Researcher: Which surface does this nanobody cover on its target, a polymerase nucleotidyl transferase domain-containing protein from the Bacteroidota/Chlorobiota group?

The target sequence is: MSTKDEILSQLQQVKPVLVSEYGLKRIGLFGSFARNEQNNESDIDIIIEIAEPNFSSFAGTLILLEKVLGKKVDLVRKHSKMRKSLVDRIEKEVIYV

The starting nanobody is: QVQLQESGGGLVQPGGSLRLSCAASGLTSVIRTMGWFRQAPGKEREFVAMIRWRDGSTDYADSVKGRFTISRDNGKNTVYLQMDSLKPEDTAVYYCAAAATINYGDVSEGSYDSWGQGTQVTVSS

Predicted complex (target, then binder):
Amino acid sequence: MSTKDEILSQLQQVKPVLVSEYGLKRIGLFGSFARNEQNNESDIDIIIEIAEPNFSSFAGTLILLEKVLGKKVDLVRKHSKMRKSLVDRIEKEVIYV
Amino acid sequence: QVQLQESGGGLVQPGGSLRLSCAASGLTSVIRTMGWFRQAPGKEREFVAMIRWRDGSTDYADSVKGRFTISRDNGKNTVYLQMDSLKPEDTAVYYCAAAATINYGDVSEGSYDSWGQGTQVTVSS
């Protein structure tokens, strides 16, 4: 089972590729893995911000993250009109790399 | 890229029903969220319903809860919006939208990056 620290290390390693290929600005881990509450069935919760949002950039990011992490990823995008309750929940636990 | 095509719009009397369809083509394997929005003349586009692709869970705008049902066809990249008990206030152009990201109750159009061309629904006596 992947640990929080292993996932954070993998995100740090892949971040430059996501920046150059997909315009990534920020990437963070949240959810059960960030809280050390994951089990073998847990998906990895990742929040990102893309400089010029488009379907292909989010799709490419998702594909590469699942390949690198070897687990299903639940990808959330950060944007200015996000519901406040969601933003508050994520910001309480998110770990950016 | 993903292409979206809506169908099923039309003219219906108050209290009637319509079923909208949205067919997705292209890079459909990465779709994680699909939804419906609508825009009445002179108004901003507003959220109607969404479905999360992998677990089938749904969310609805308060104005349509109990009257509209979003669903999907497994094996065909199609989502549906069953609209029952239609009211004149439901008159709008209905747009299908898709994203490669998951929306945890976020109803903002900013969470979607692919949009269809829209289909007109008119509810009139």
């Amino acid at each position: 089972m992947s640990t929080k620290d292993e996932i954070l290390s993998q995100l740090q390693q892949v971040k430059p590729v996501l920046v150059s290929e997909y315009g990534l600005k920020r990437i963070g881990l949240f959810g059960s893995f960030a809280r050390n509450e994951q089990n073998n069935e847990s998906d990895i919760d990742i929040i990102i911000e893309i400089a010029e949002p488009n379907f292909s950039s989010f799709a490419g990011t998702l594909i590469l993250l699942e390949k690198v992490l070897g687990k299903k990823v639940d990808l959330v995008r950060k944007h200015s009109k996000m519901r406040k309750s969601l933003v508050d929940r994520i910001e309480k636990e998110v770990i950016y790399v | 890229q993903v292409q979206l095509q809506e169908s099923g719009g039309g003219l219906v009397q108050p209290g009637g029903s319509l079923r909208l369809s949205c067919a997705a083509s292209g890079l459909t394997s990465v779709i994680r969220t699909m939804g419906w929005f609508r825009q009445a003349p002179g108004k901003e586009r507003e959220f109607v319903a969404m479905i999360r692709w992998r677990d089938g869970s749904t969310d609805y705008a308060d104005s349509v809860k109990g009257r509209f049902t979003i669903s999907r066809d497994n094996g065909k990249n199609t989502v549906y919006l069953q609209m029952d008990s239609l009211k004149p206030e439901d008159t709008a152009v209905y747009y299908c939208a898709a994203a490669a990201t998951i929306n945890y109750g976020d109803v903002s159009e900013g969470s979607y990056d692919s949009w269809g061309q829209g289909t007109q629904v008119t509810v009139s006596s």

Modeller: It covers a helical face bearing target F55, F58, A59, L62, I63 and E66, a strand running from V73 to R77, and a loop carrying H79, K81 and R83. Numbering is sequential along each chain, with no antibody scheme. None of these binders has been made or assayed, so structures and binding effects alike are predictions. Each mutant is compared with the template, the best design so far.

Researcher: Does V30S, in CDR1, bind less or more avidly than the template?

Modeller: Far less avidly, by prediction. Binder V30 rests against target F55, A59 and I63, and with serine no reliable binding pose emerges. A small polar side chain probably covers this hydrophobic patch poorly.

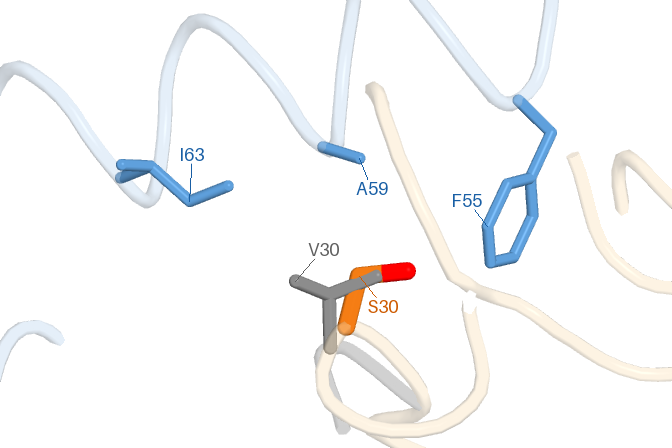
V30S is laid onto the earlier pose beside target F55, A59 and I63, with the old side chain gray, the new one orange and target residues blue. Each close-up shows one of several predicted models, with close polar atoms joined by dashes; the description keeps to bonds found in a majority of the models.

Researcher: Does the CDR3 mutant S108Q hold the target more tightly?

Modeller: Seemingly not; its predicted grip stays similar. Binder S108 only grazes target H79 and K81, whereas glutamine lies against K81. That added contact appears to be worth little, and the template keeps serine.

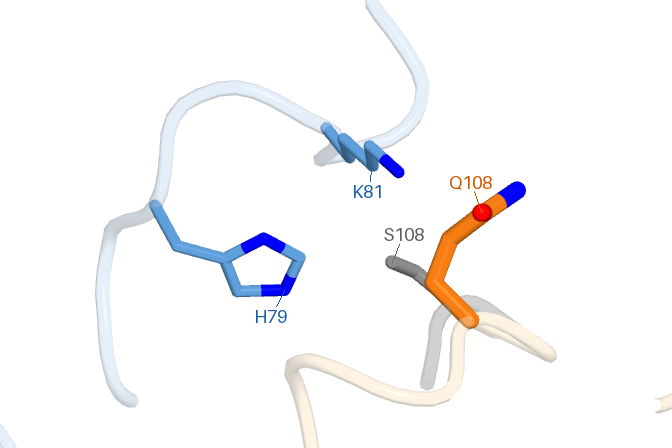
S108Q is shown with target H79 and K81.

Researcher: Is complex formation favoured or disfavoured by R32K, in CDR1?

Modeller: Strongly disfavoured, as computed. Binder R32 leans on target L62 and forms a salt bridge with E66. Lysine does the same and adds a hydrogen bond to the target V73 backbone, but binder T101 and S111 lose their hydrogen bonds to target R77. Positive charge alone seems insufficient, so arginine's reach or flat guanidinium group may matter.

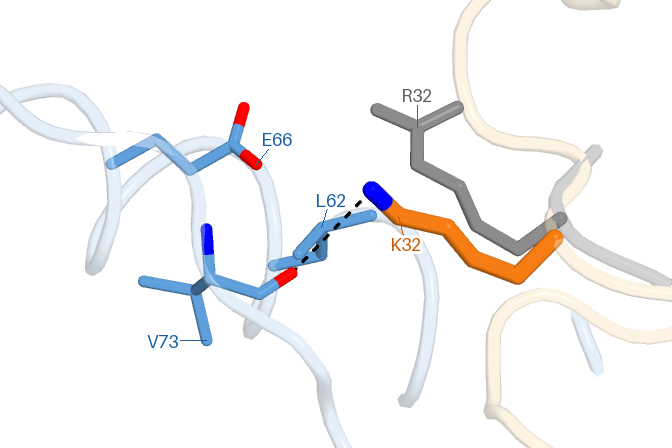
R32K is shown with target L62, E66 and V73.

Researcher: How does D113N, in CDR3, stack up against the template?

Modeller: Behind it on predicted binding. Asparagine preserves the packing against target N54, F55 and F58 but, being neutral, gives up the salt bridge with R77. Binder T101 and S111 also lose their hydrogen bonds to that arginine, suggesting that the aspartate helps hold it in place.

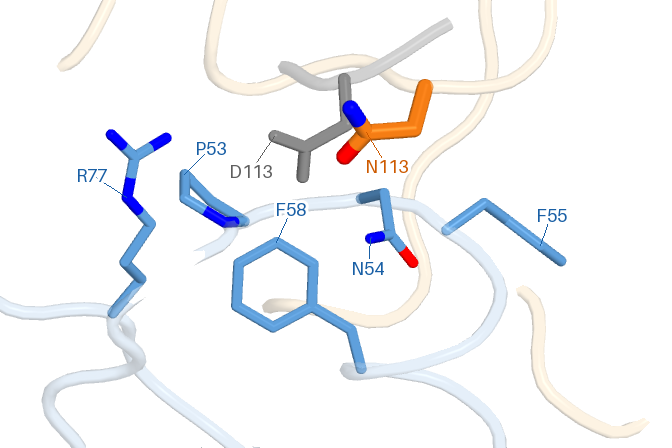
D113N is shown with target N54, F55, F58 and R77.

Researcher: Is S108P a less or more avid binder?

Modeller: Less avid, the predictions say. Proline meets target K81, but binder Y104 loses contact with target F30 and D45, and binder T101 loses its bond to target R77. Since glutamine reaches the same lysine harmlessly, proline's constrained backbone may be what disturbs the loop.

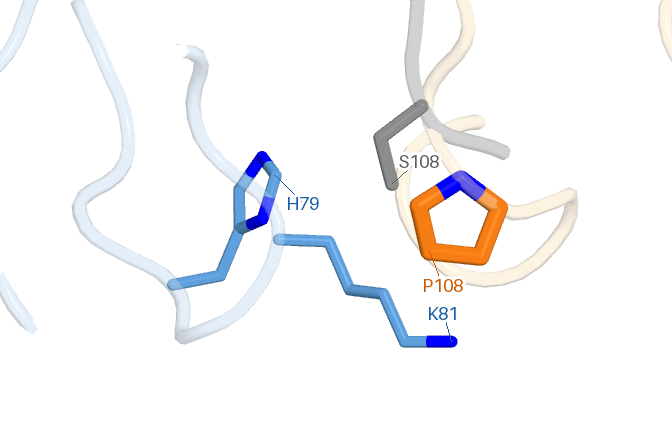
S108P is shown with target H79 and K81.

Researcher: Does R32S hold on more tightly?

Modeller: Seemingly not; its modelled grip loosens greatly, and no dependable pose is found. Serine is short and uncharged, so it presumably replaces neither arginine's packing against target L62 nor its pairing with E66.

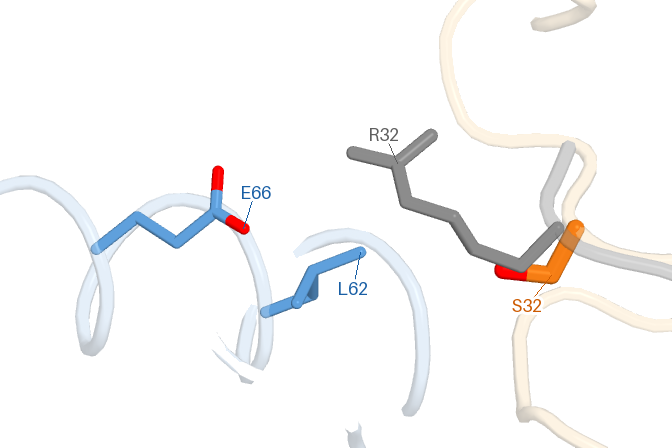
R32S is shown with target L62 and E66.

Researcher: Does T101I, in CDR3, favour or disfavour the complex?

Modeller: It is predicted to disfavour it. Isoleucine still sits against target F58 and L75 but has no hydroxyl to bond with R77. Binder R32 and R54 gain contacts, while binder A100 loses target F55 and binder Y104 loses target F30 and D45. Threonine's small size and mixed polarity seem to suit this spot better.

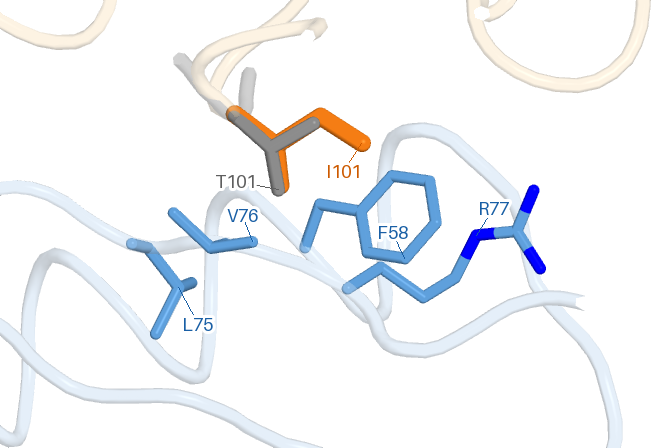
T101I is shown with target F58, L75 and R77.

Researcher: Where does Y104I, also in CDR3, stand against the template?

Modeller: Far behind it in computed binding. The tyrosine nestles against target F30, V76 and L86 and hydrogen bonds to D45, whereas isoleucine merely brushes L86. A shorter, branched side chain apparently cannot fill the ring's place, despite being hydrophobic.

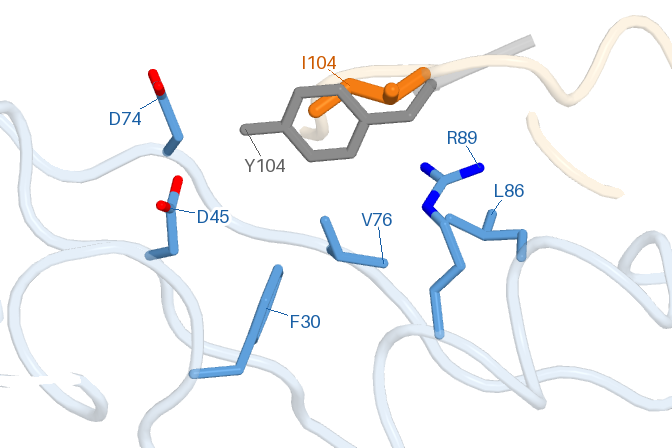
Y104I is shown with target F30, D45, V76 and L86.

Researcher: Does the CDR3 substitution I102L make binding less or more avid?

Modeller: Less avid, as modelled. Either residue lies against target D74 and bonds backbone to backbone with L75, so the local contacts don't explain it. Binder T101 and S111 do lose their bonds to target R77, perhaps because the altered branching shifts the loop.

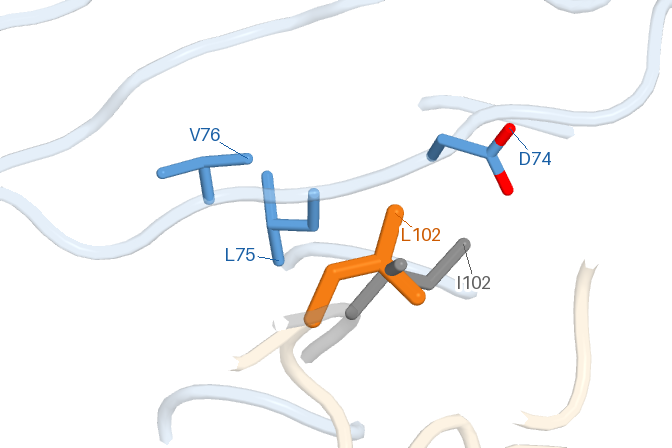
I102L is shown with target D74, L75 and V76.

Researcher: Does S108K tighten the hold?

Modeller: Seemingly not; the predicted grip loosens. Lysine only skims target K81, and binder Y104 parts from target F30 and D45. Placing a positive charge near the target's lysine may be unfavourable.

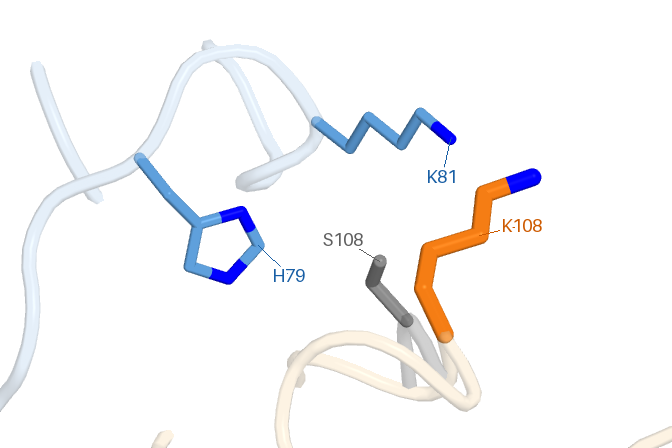
S108K is shown with target H79 and K81.

Researcher: Is complex formation favoured or disfavoured by R32V?

Modeller: Disfavoured, by prediction. Valine makes no lasting contact, leaving target L62 and E66 behind, although binder I31 now reaches target F55. The setback is smaller than with lysine or serine, possibly thanks to that packing, but none of them matches arginine.

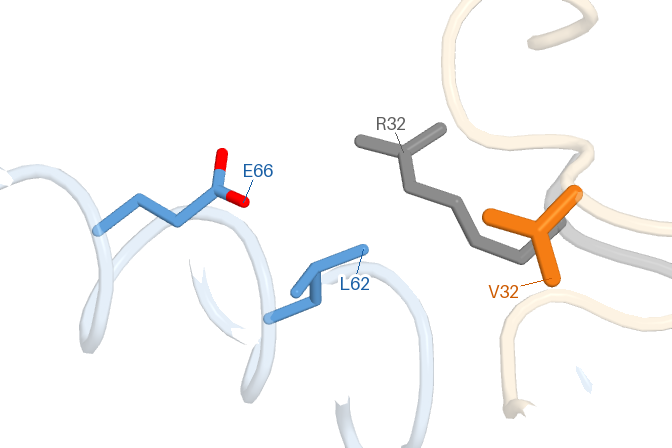
R32V is shown with target L62 and E66.

Researcher: How does Y104F compare with the template?

Modeller: Roughly level in predicted binding, so tyrosine stays. Phenylalanine gives up the hydrogen bond to target D45 but still fits against F30, V76 and L86. Set beside the isoleucine mutant, this suggests that the ring matters much more than the hydroxyl.

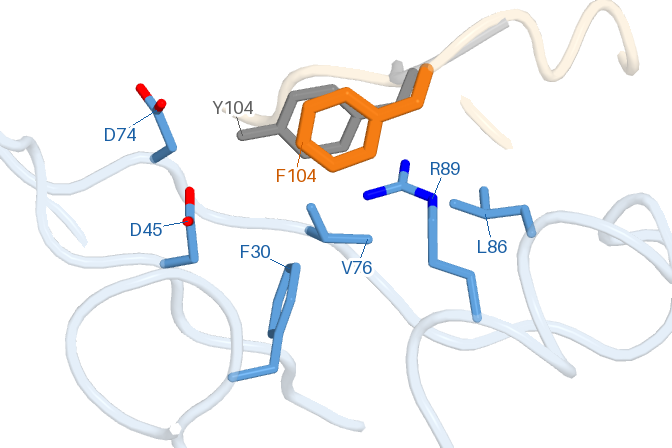
Y104F is shown with target F30, D45, V76 and L86.

Researcher: Does G105Y, in CDR3, bind less or more avidly?

Modeller: Less avidly, as computed. The glycine's backbone hydrogen bond to target R83 is traded for packing against V76 and L86. Binder Y104, which uses that same surface, loses target F30 and D45, so the neighbouring rings may compete for room.

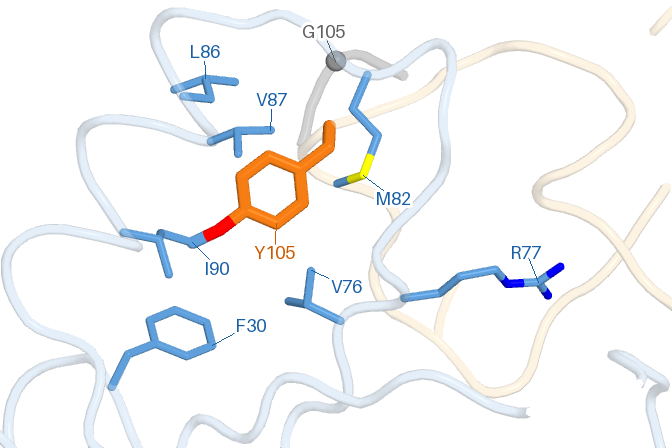
G105Y is shown with the old binder laid onto the new pose, near target F30, V76 and L86.

Researcher: Does I102R grip the target more tightly?

Modeller: Seemingly not; its modelled hold weakens. Arginine keeps the backbone pairing with target L75 and adds a salt bridge with D74, yet binder T101 and S111 lose their bonds to target R77, as with leucine. Isoleucine's shape may count for more here than a complementary charge.

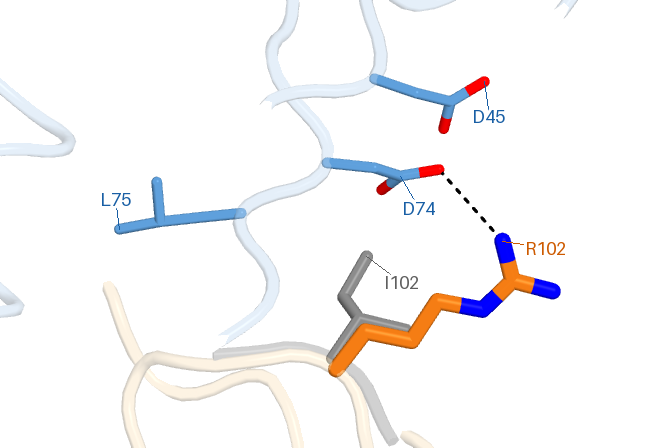
I102R is shown with target D45, D74 and L75.

Researcher: Is the complex favoured or disfavoured by A100P, in CDR3?

Modeller: Favoured, by prediction, and this mutant becomes the template. Proline touches target F55, F58 and A59 just as alanine does, and binder Q1 gains a hydrogen bond to target S56. The ring may fit this hydrophobic face more snugly, or stiffen the loop in a shape suited to binding.

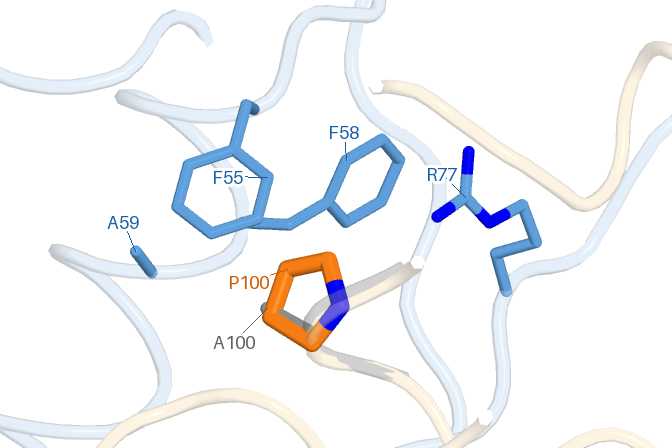
A100P is shown with target F55, F58 and A59.

Researcher: How does G110E, in CDR3, stack up against that template?

Modeller: Ahead of it on predicted binding, so it is carried forward with A100P. The backbone hydrogen bond to target R77 remains, while the new side chain lies along H79 and K81 and forms a salt bridge with K81. An acidic group plausibly suits this basic loop, which glycine has no side chain to reach.

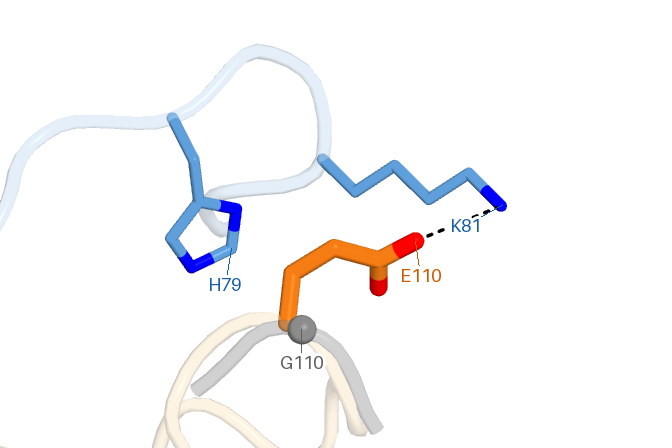
G110E is shown with target H79 and K81.

Researcher: Does adding R52I, in CDR2, make binding less or more avid?

Modeller: About equally avid, as modelled. Neither residue touches the target consistently, which may be why the swap matters little. The template retains arginine.

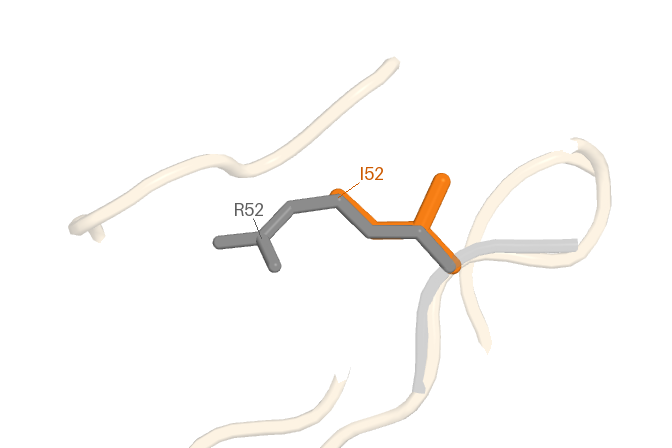
R52I is shown with no target residue near enough to draw.

Researcher: Does the CDR3 mutant V107P hold on more tightly?

Modeller: Seemingly yes, by prediction, and the substitution joins the template. Valine has no stable contact and proline only grazes target R83, so the benefit is probably indirect, through loop shape. Binder R52 gains a salt bridge with target D74, binder I102 reaches target V76, and binder D106 switches its hydrogen bond from target H79 to the R83 backbone.

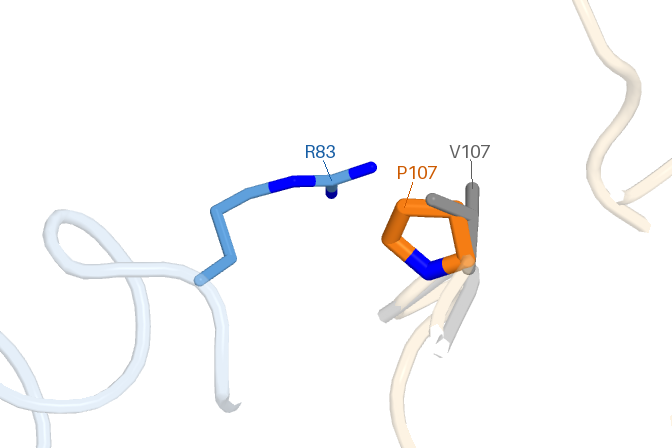
V107P is shown with target R83.

Researcher: Is complex formation favoured or disfavoured by G105I?

Modeller: Disfavoured, as computed. The backbone bond to target R83 survives, but the contacts that binder R52, I102 and D106 gain with V107P are undone. With tyrosine also falling short, this position seems to need glycine's small size or backbone freedom.

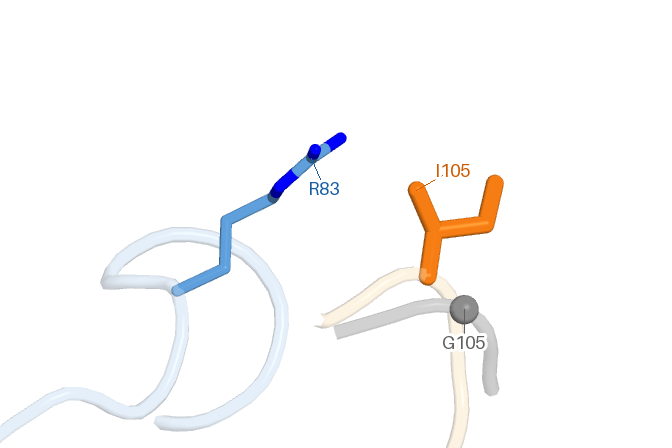
G105I is shown with target R83.

Researcher: Which design comes out best overall?

Modeller: A100P/V107P/G110E, which is predicted to bind far better than the starting nanobody and has a confidently modelled interface.

Its sequence is: QVQLQESGGGLVQPGGSLRLSCAASGLTSVIRTMGWFRQAPGKEREFVAMIRWRDGSTDYADSVKGRFTISRDNGKNTVYLQMDSLKPEDTAVYYCAAAPTINYGDPSEESYDSWGQGTQVTVSS

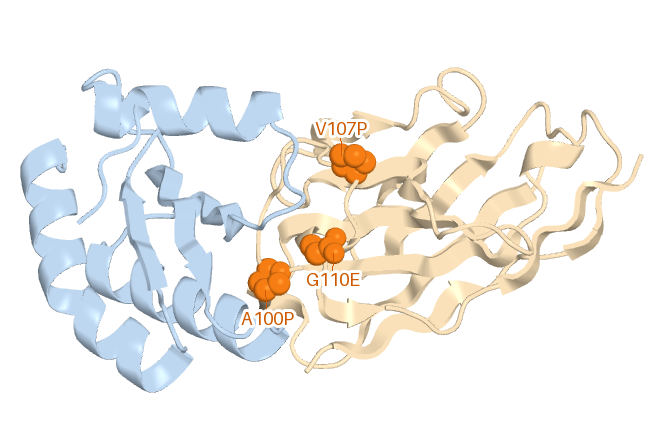
The whole complex shows the target in pale blue and the binder in pale orange, with the A100P/V107P/G110E side chains as orange spheres.

Researcher: What does this target want from a binder?

Modeller: On the helical face, the predictions favour compact hydrophobic side chains, binder V30 and P100, over target F55 and A59, and arginine at binder position 32 to reach target L62 and E66. Along the strand, they favour binder I102 pairing its backbone with target L75, the hydroxyl of binder T101 and the charge of D113 at target R77, and an aromatic ring at binder position 104 against target V76 and L86.

Near the target's basic loop, they favour binder G105, P107 and E110. The glutamate still lies against target H79 and K81 in the final design, though its salt bridge no longer appears. They argue against serine at binder position 30, bulk at 105, and proline or lysine at 108, and they warn that even conservative substitutions such as R32K, I102L and D113N can cost predicted affinity.